# Reviewing a nanobody interface on a lipoprotein

The target is a lipoprotein, possibly a single domain of it. The surface covered by the nanobody (VHH) combines strands, neighbouring loops and part of a helix.

Target sequence: MKTRLLSTAIAAATLLALPATAACYADYKAKQDNPLKLHYGVIELPDVACGSAQDAAPEVSRRIAADGWTLLNVLGVFDDAGLDERKASAGPYFLRY

Starting nanobody: EVQLVESGGGLVQAGGSLRLFCAASGFTVSRYQTSWLRQAPGKRREWVALILPDGDTFYADSVKDRFTISRDNAKNTVSLQMNSLKPEDTAIYFCARGGKLSINPGVESYQYWGQGTQVTVSS

Numbering is sequential along each chain. Initially, the binder's Trp47 and Phe58 rest on target leucines, while Asp54 and Asp56 in CDR2 form salt bridges with target Lys29. Leu101, Ile103 and Pro105 in CDR3 span the helix and strands. All structures and binding changes here are computed predictions, with no confirmation by experiment.

## CDR3 across the strands and helix

The first variant combines Leu101→Tyr, Ile103→Phe and Pro105→Thr, and is predicted to boost binding. Tyr101 adds hydrogen bonds to target Glu85 and Ser89. Phe103 reaches target Tyr40 and Leu72 and pairs backbones with His39. Thr105, which has the amide hydrogen that proline lacks, pairs with target Leu38. Together these gains appear to outweigh losing the Lys29 salt bridges, and all three substitutions enter the working design.

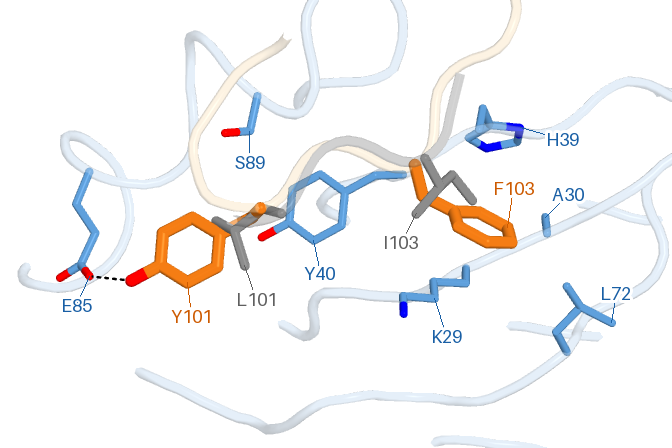
Ile103→Phe and Leu101→Tyr, with old side chains gray, new ones orange and target residues, including His39, Tyr40 and Glu85, blue. Dashes in these pictures mark polar contacts in a single prediction; the text follows the consensus of the predictions, so the two can differ.

With Phe103→Ile and Thr105→Leu, predicted affinity decreases. Both side chains still touch the strand, but backbone pairing with target Leu38 and His39 disappears. The Lys29 salt bridges return, apparently without compensating.

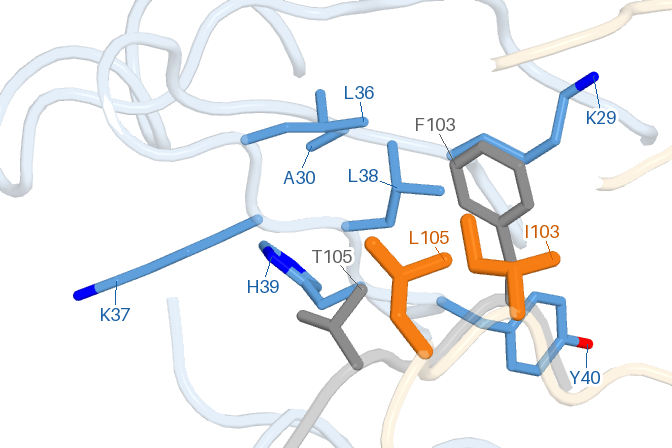
Phe103→Ile and Thr105→Leu beside target Lys29, Leu38 and His39.

Gly99→Leu with Tyr101→Trp is predicted to diminish binding. Leu99 gains contact with target Ala88 and Ser89, and Trp101 covers the same residues as tyrosine but lacks its hydrogen bond to Glu85. Binder Asp61, Lys100 and Asn104 also lose hydrogen bonds, suggesting that added bulk is a poor exchange for polar contacts.

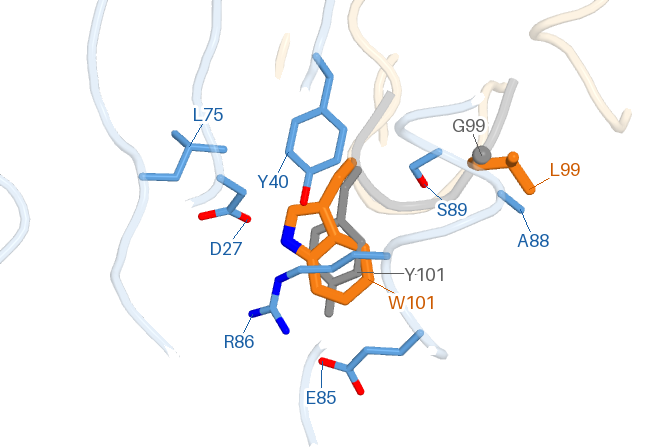
Tyr101→Trp and Gly99→Leu near target Glu85, Ala88 and Ser89.

Combining Asn104→His, Thr105→Val and Glu108→Arg is predicted to be severely damaging. His104 keeps the hydrogen bond to the backbone of target Ser89 but loses that to Tyr40. Val105, similar to threonine in shape but without a hydroxyl, touches target Leu38 without bonding to it. Arg108 reverses the charge and leaves target Pro92.

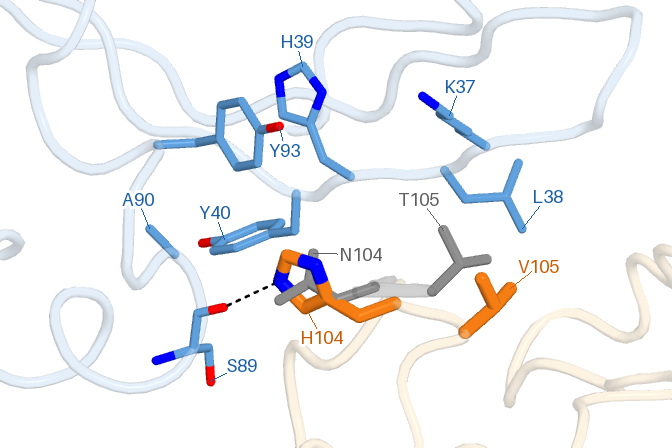
Asn104→His and Thr105→Val with target Leu38, Tyr40 and Ser89.

Predicted affinity decreases with Phe103→Gln and Asn104→Ser. Gln103 hydrogen-bonds to target Lys29 but gives up phenylalanine's broad packing and backbone pairing. The shorter Ser104 still reaches the backbone of target Tyr40 but no longer links it to Ser89.

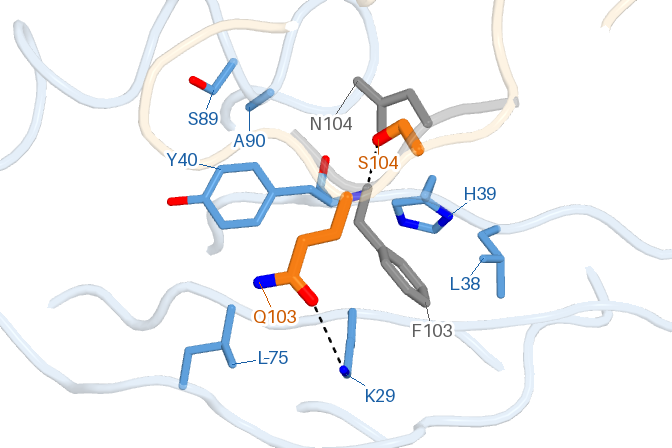
Phe103→Gln and Asn104→Ser near target Lys29, Tyr40 and Ser89.

## Around target Ser89 and Tyr40

Lys100→Thr and Ser102→Leu together are predicted to diminish binding sharply. Both positions lose their hydrogen bonds to target Ser89, as does binder Asn104. Because Lys100 bonds through its backbone, the branched replacements may act by changing how the loop lies against the helix.

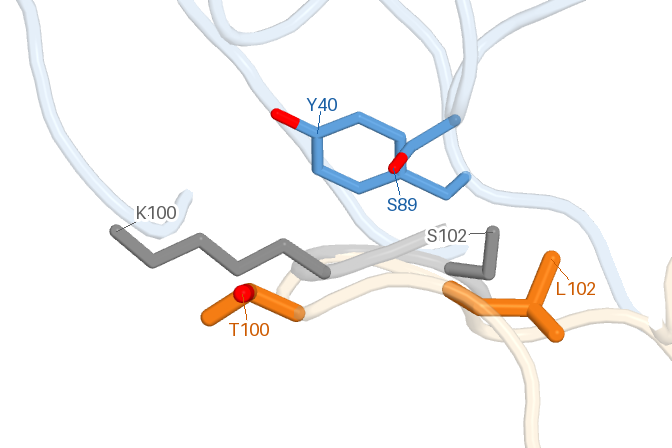
Lys100→Thr and Ser102→Leu beside target Tyr40 and Ser89.

A variant carrying Lys100→Arg, Phe103→Ile and Asn104→Asp is predicted to be damaging. Arg100 only grazes the helix, and binder positions 103 and 105 lose their backbone pairing. Asp104 makes no lasting contact, plausibly because its carboxylate cannot donate hydrogen bonds as asparagine's amide does.

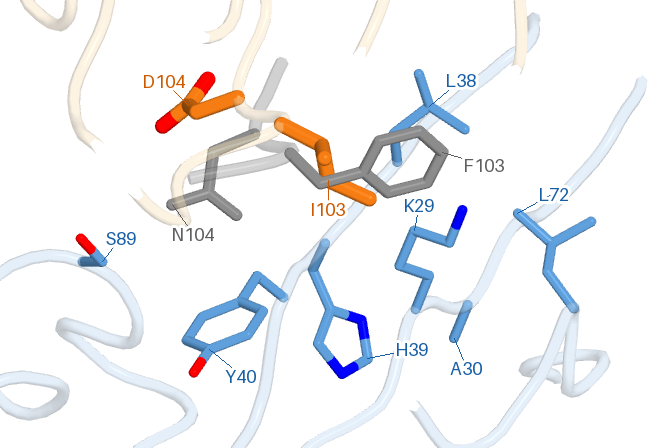
Phe103→Ile and Asn104→Asp with target His39, Tyr40 and Ser89.

When Gly99→Ala, Lys100→Ala and Phe103→Trp come together, predicted affinity decreases steeply. The binder shifts position, and Trp103 pairs with target Leu38 instead of His39, leaving Lys29 and Leu72. Hydrogen bonds from binder positions 100 and 101 to target Ser89 and Glu85, respectively, are lost. The larger ring may not fit phenylalanine's site, though its effect is not isolated.

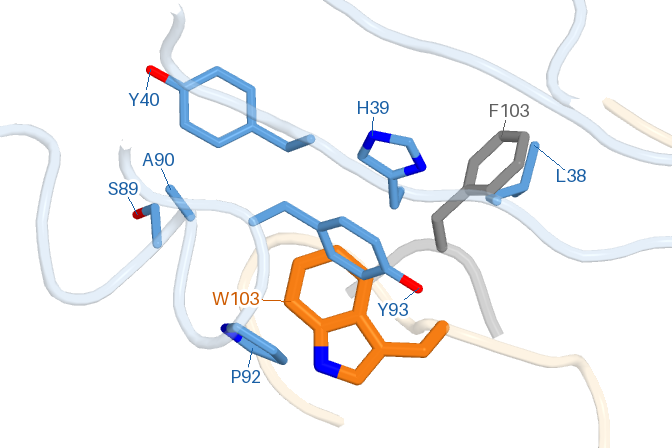
Phe103→Trp near target Leu38, His39 and Tyr40, with the old binder laid onto the new pose.

Tyr101→Leu, Ser102→Asn and Gln111→Leu are jointly predicted to be very damaging. Leu101 retains target Tyr40 but loses tyrosine's packing along the helix and its bond to Glu85. Asn102 no longer bonds to target Ser89, while position 111 stays at the margin of the interface.

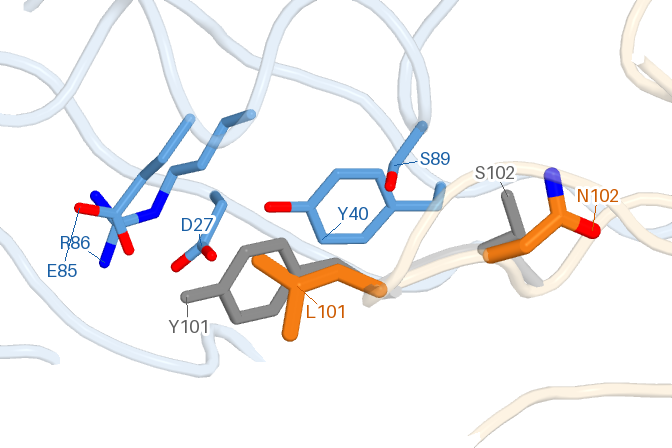
Tyr101→Leu and Ser102→Asn beside target Tyr40, Glu85 and Ser89.

The combination of Ser102→Lys, Phe103→Ile and Glu108→Ile is predicted to diminish binding greatly. Lys102 lies against target Ser89 without serine's hydrogen bond, and binder Lys100 and Tyr101 lose theirs too. Ile103 withdraws from target His39 and Leu72, and Ile108 from Pro92.

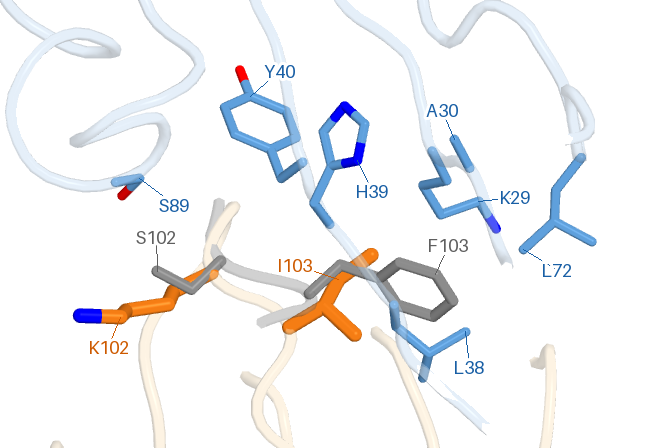
Phe103→Ile and Ser102→Lys near target His39, Leu72 and Ser89.

## Target Leu36, Leu38 and the rim near Pro92

Phe58→Tyr with Gln111→Leu is predicted to be advantageous. Tyr58 keeps target Leu38 and adds Leu36, while binder Phe103 extends its backbone pairing to target Tyr40. Leu111, like glutamine, only brushes target Ala88. The contacts point toward Tyr58, but neither substitution is tested alone. Both join the working design.

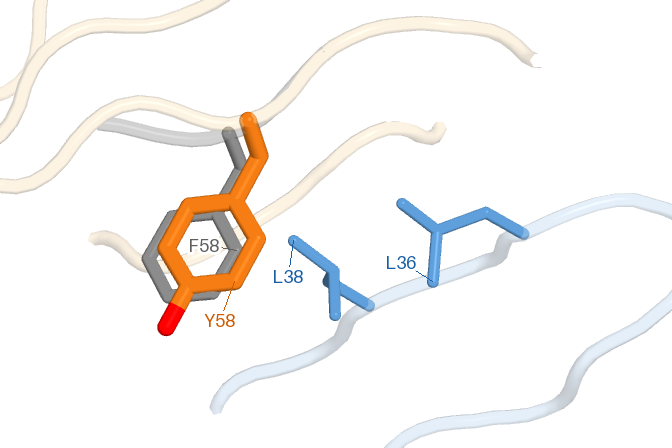
Phe58→Tyr beside target Leu36 and Leu38.

With Phe103→Pro, Thr105→Ile and Glu108→Asp, predicted affinity decreases sharply. Pro103 still touches the strand but loses its pairing with target His39 and Tyr40, consistent with proline's missing amide hydrogen. Ile105 loses the bonds to target Leu38, and the shorter Asp108 has no steady hold on Pro92.

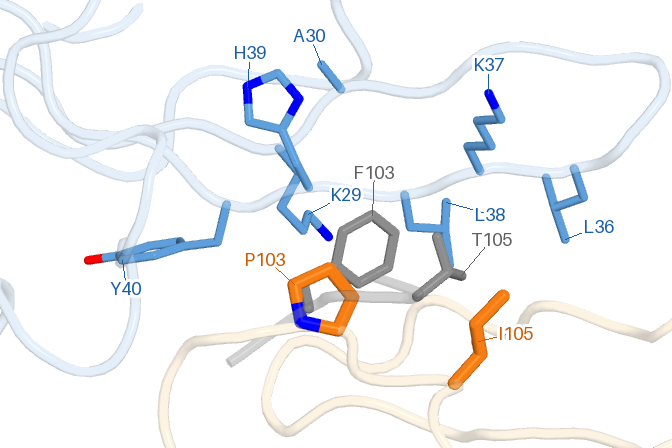
Phe103→Pro and Thr105→Ile along target Leu38, His39 and Tyr40.

Ser102→Lys, Glu108→Arg and Leu111→Tyr are predicted to be severely damaging as a set. Of the replaced residues, only Glu108 has a firm contact, with target Pro92. The variant cannot be placed reliably on the target, so contacts do not explain the result.

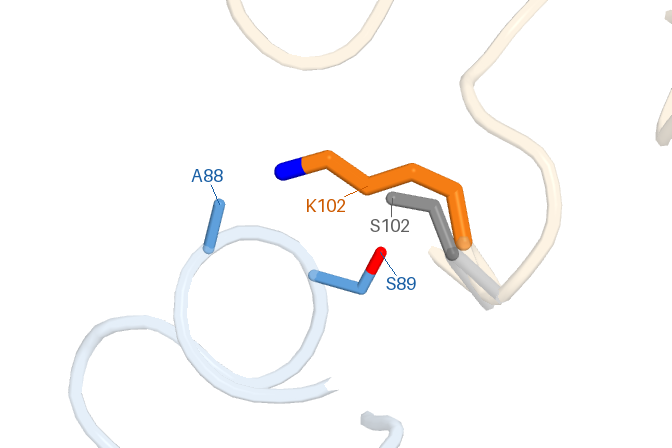
Ser102→Lys near target Ala88 and Ser89.

Introducing Tyr101→His, Glu108→Val and Ser109→Ile is predicted to diminish binding. His101 preserves the hydrogen bond to target Glu85 but covers less of the helix, and binder Phe103 loses packing against target His39 and Tyr40. Val108 retains target Pro92, which Ile109 merely skims. The Glu85 bond alone therefore seems insufficient.

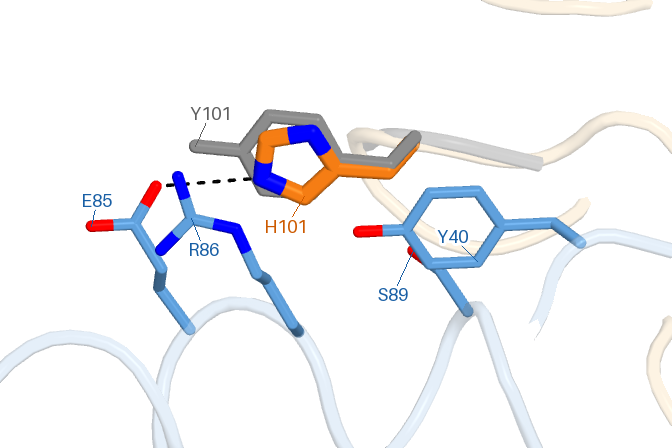
Tyr101→His with target Tyr40, Glu85, Arg86 and Ser89.

## The middle of CDR3 at target His39 and Tyr40

Predicted affinity decreases greatly with Phe103→Ile, Ser109→Gly and Leu111→Thr. Ile103 loses target Leu72 and the backbone pairing, the light contacts at positions 109 and 111 vanish, and binder Tyr58 leaves target Leu36. Glycine may also loosen the loop.

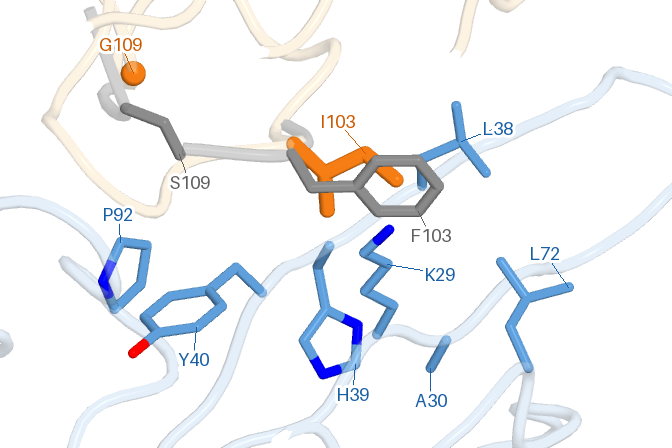
Phe103→Ile and Ser109→Gly near target His39, Leu72 and Pro92.

Ser102→Asp with Asn104→Met is predicted to be highly damaging. Asp102 gains a hydrogen bond to target Ser89, but binder Lys100 loses its own. The nonpolar Met104 cannot replace asparagine's bonds to the backbone of target Tyr40 and Ser89, probably weakening the link across strand and helix.

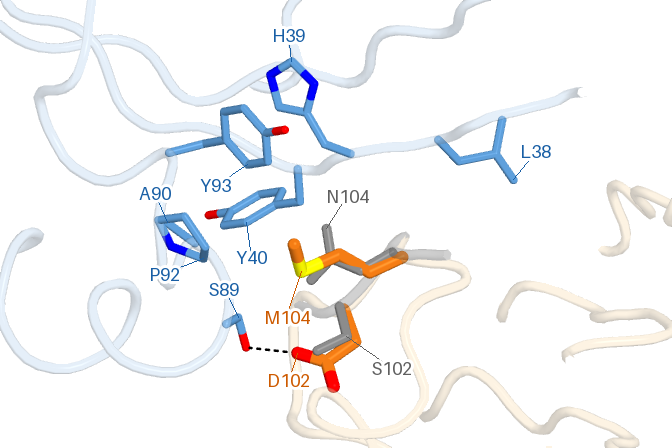
Asn104→Met and Ser102→Asp beside target His39, Tyr40 and Ser89.

Pairing Ser102→Asn with Phe103→Ile is predicted to diminish binding markedly. No reliable bound arrangement emerges, so the new contacts are unknown. Earlier Ile103 variants lack backbone pairing with target His39, which may apply here too.

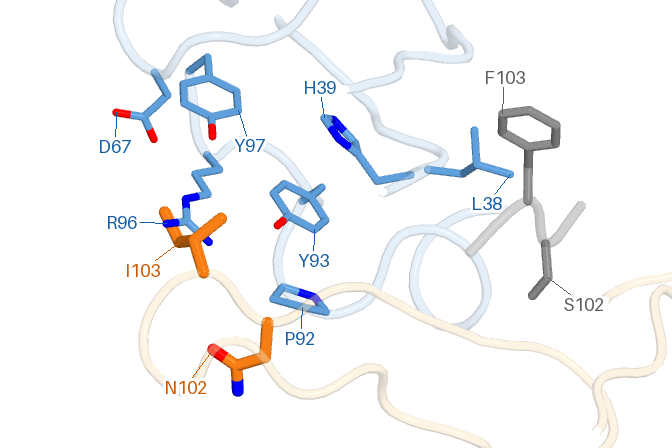
Phe103→Ile and Ser102→Asn with target Leu38, His39 and Pro92, the variant laid onto the earlier design's pose.

## The whole interface

The best design carries Phe58→Tyr, Leu101→Tyr, Ile103→Phe, Pro105→Thr and Gln111→Leu. Its interface is modelled with confidence, and its predicted affinity is far above that of the starting nanobody.

Final nanobody: EVQLVESGGGLVQAGGSLRLFCAASGFTVSRYQTSWLRQAPGKRREWVALILPDGDTYYADSVKDRFTISRDNAKNTVSLQMNSLKPEDTAIYFCARGGKYSFNTGVESYLYWGQGTQVTVSS

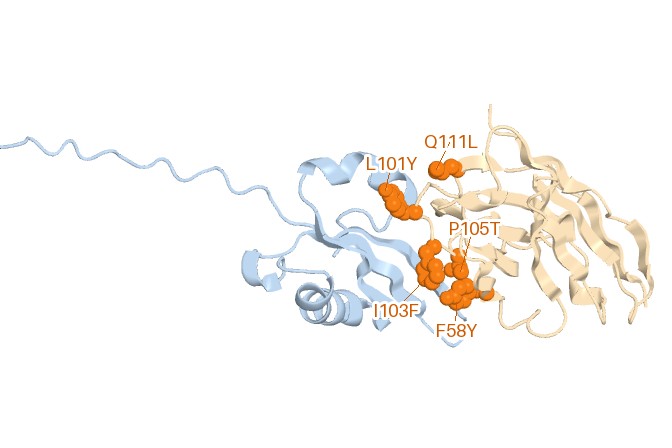
The final complex, with the target pale blue, the binder pale orange and side chains that differ from the start as orange spheres.

The predictions favor a CDR3 that bonds to the target backbone from Leu38 to Tyr40 while holding the helix at Glu85 and Ser89. Since substitutions always come in groups, preferences at single positions remain inferences. Binder position 101 suits an aromatic ring with a polar tip, 103 a phenyl ring reaching target Leu72, 104 an amide linking strand and helix, and 105 a small hydroxyl-bearing side chain. Around them, binder Trp47 and Tyr58 cover target Leu36, Glu108 rests on target Pro92, and the favored loop keeps Gly99, Lys100 and Ser102.

The predictions disfavor larger residues at 102, aliphatic replacements at 101 or 103 to 105, and tryptophan at 101 or 103. They also argue against recovering the salt bridges to target Lys29 at the expense of backbone pairing.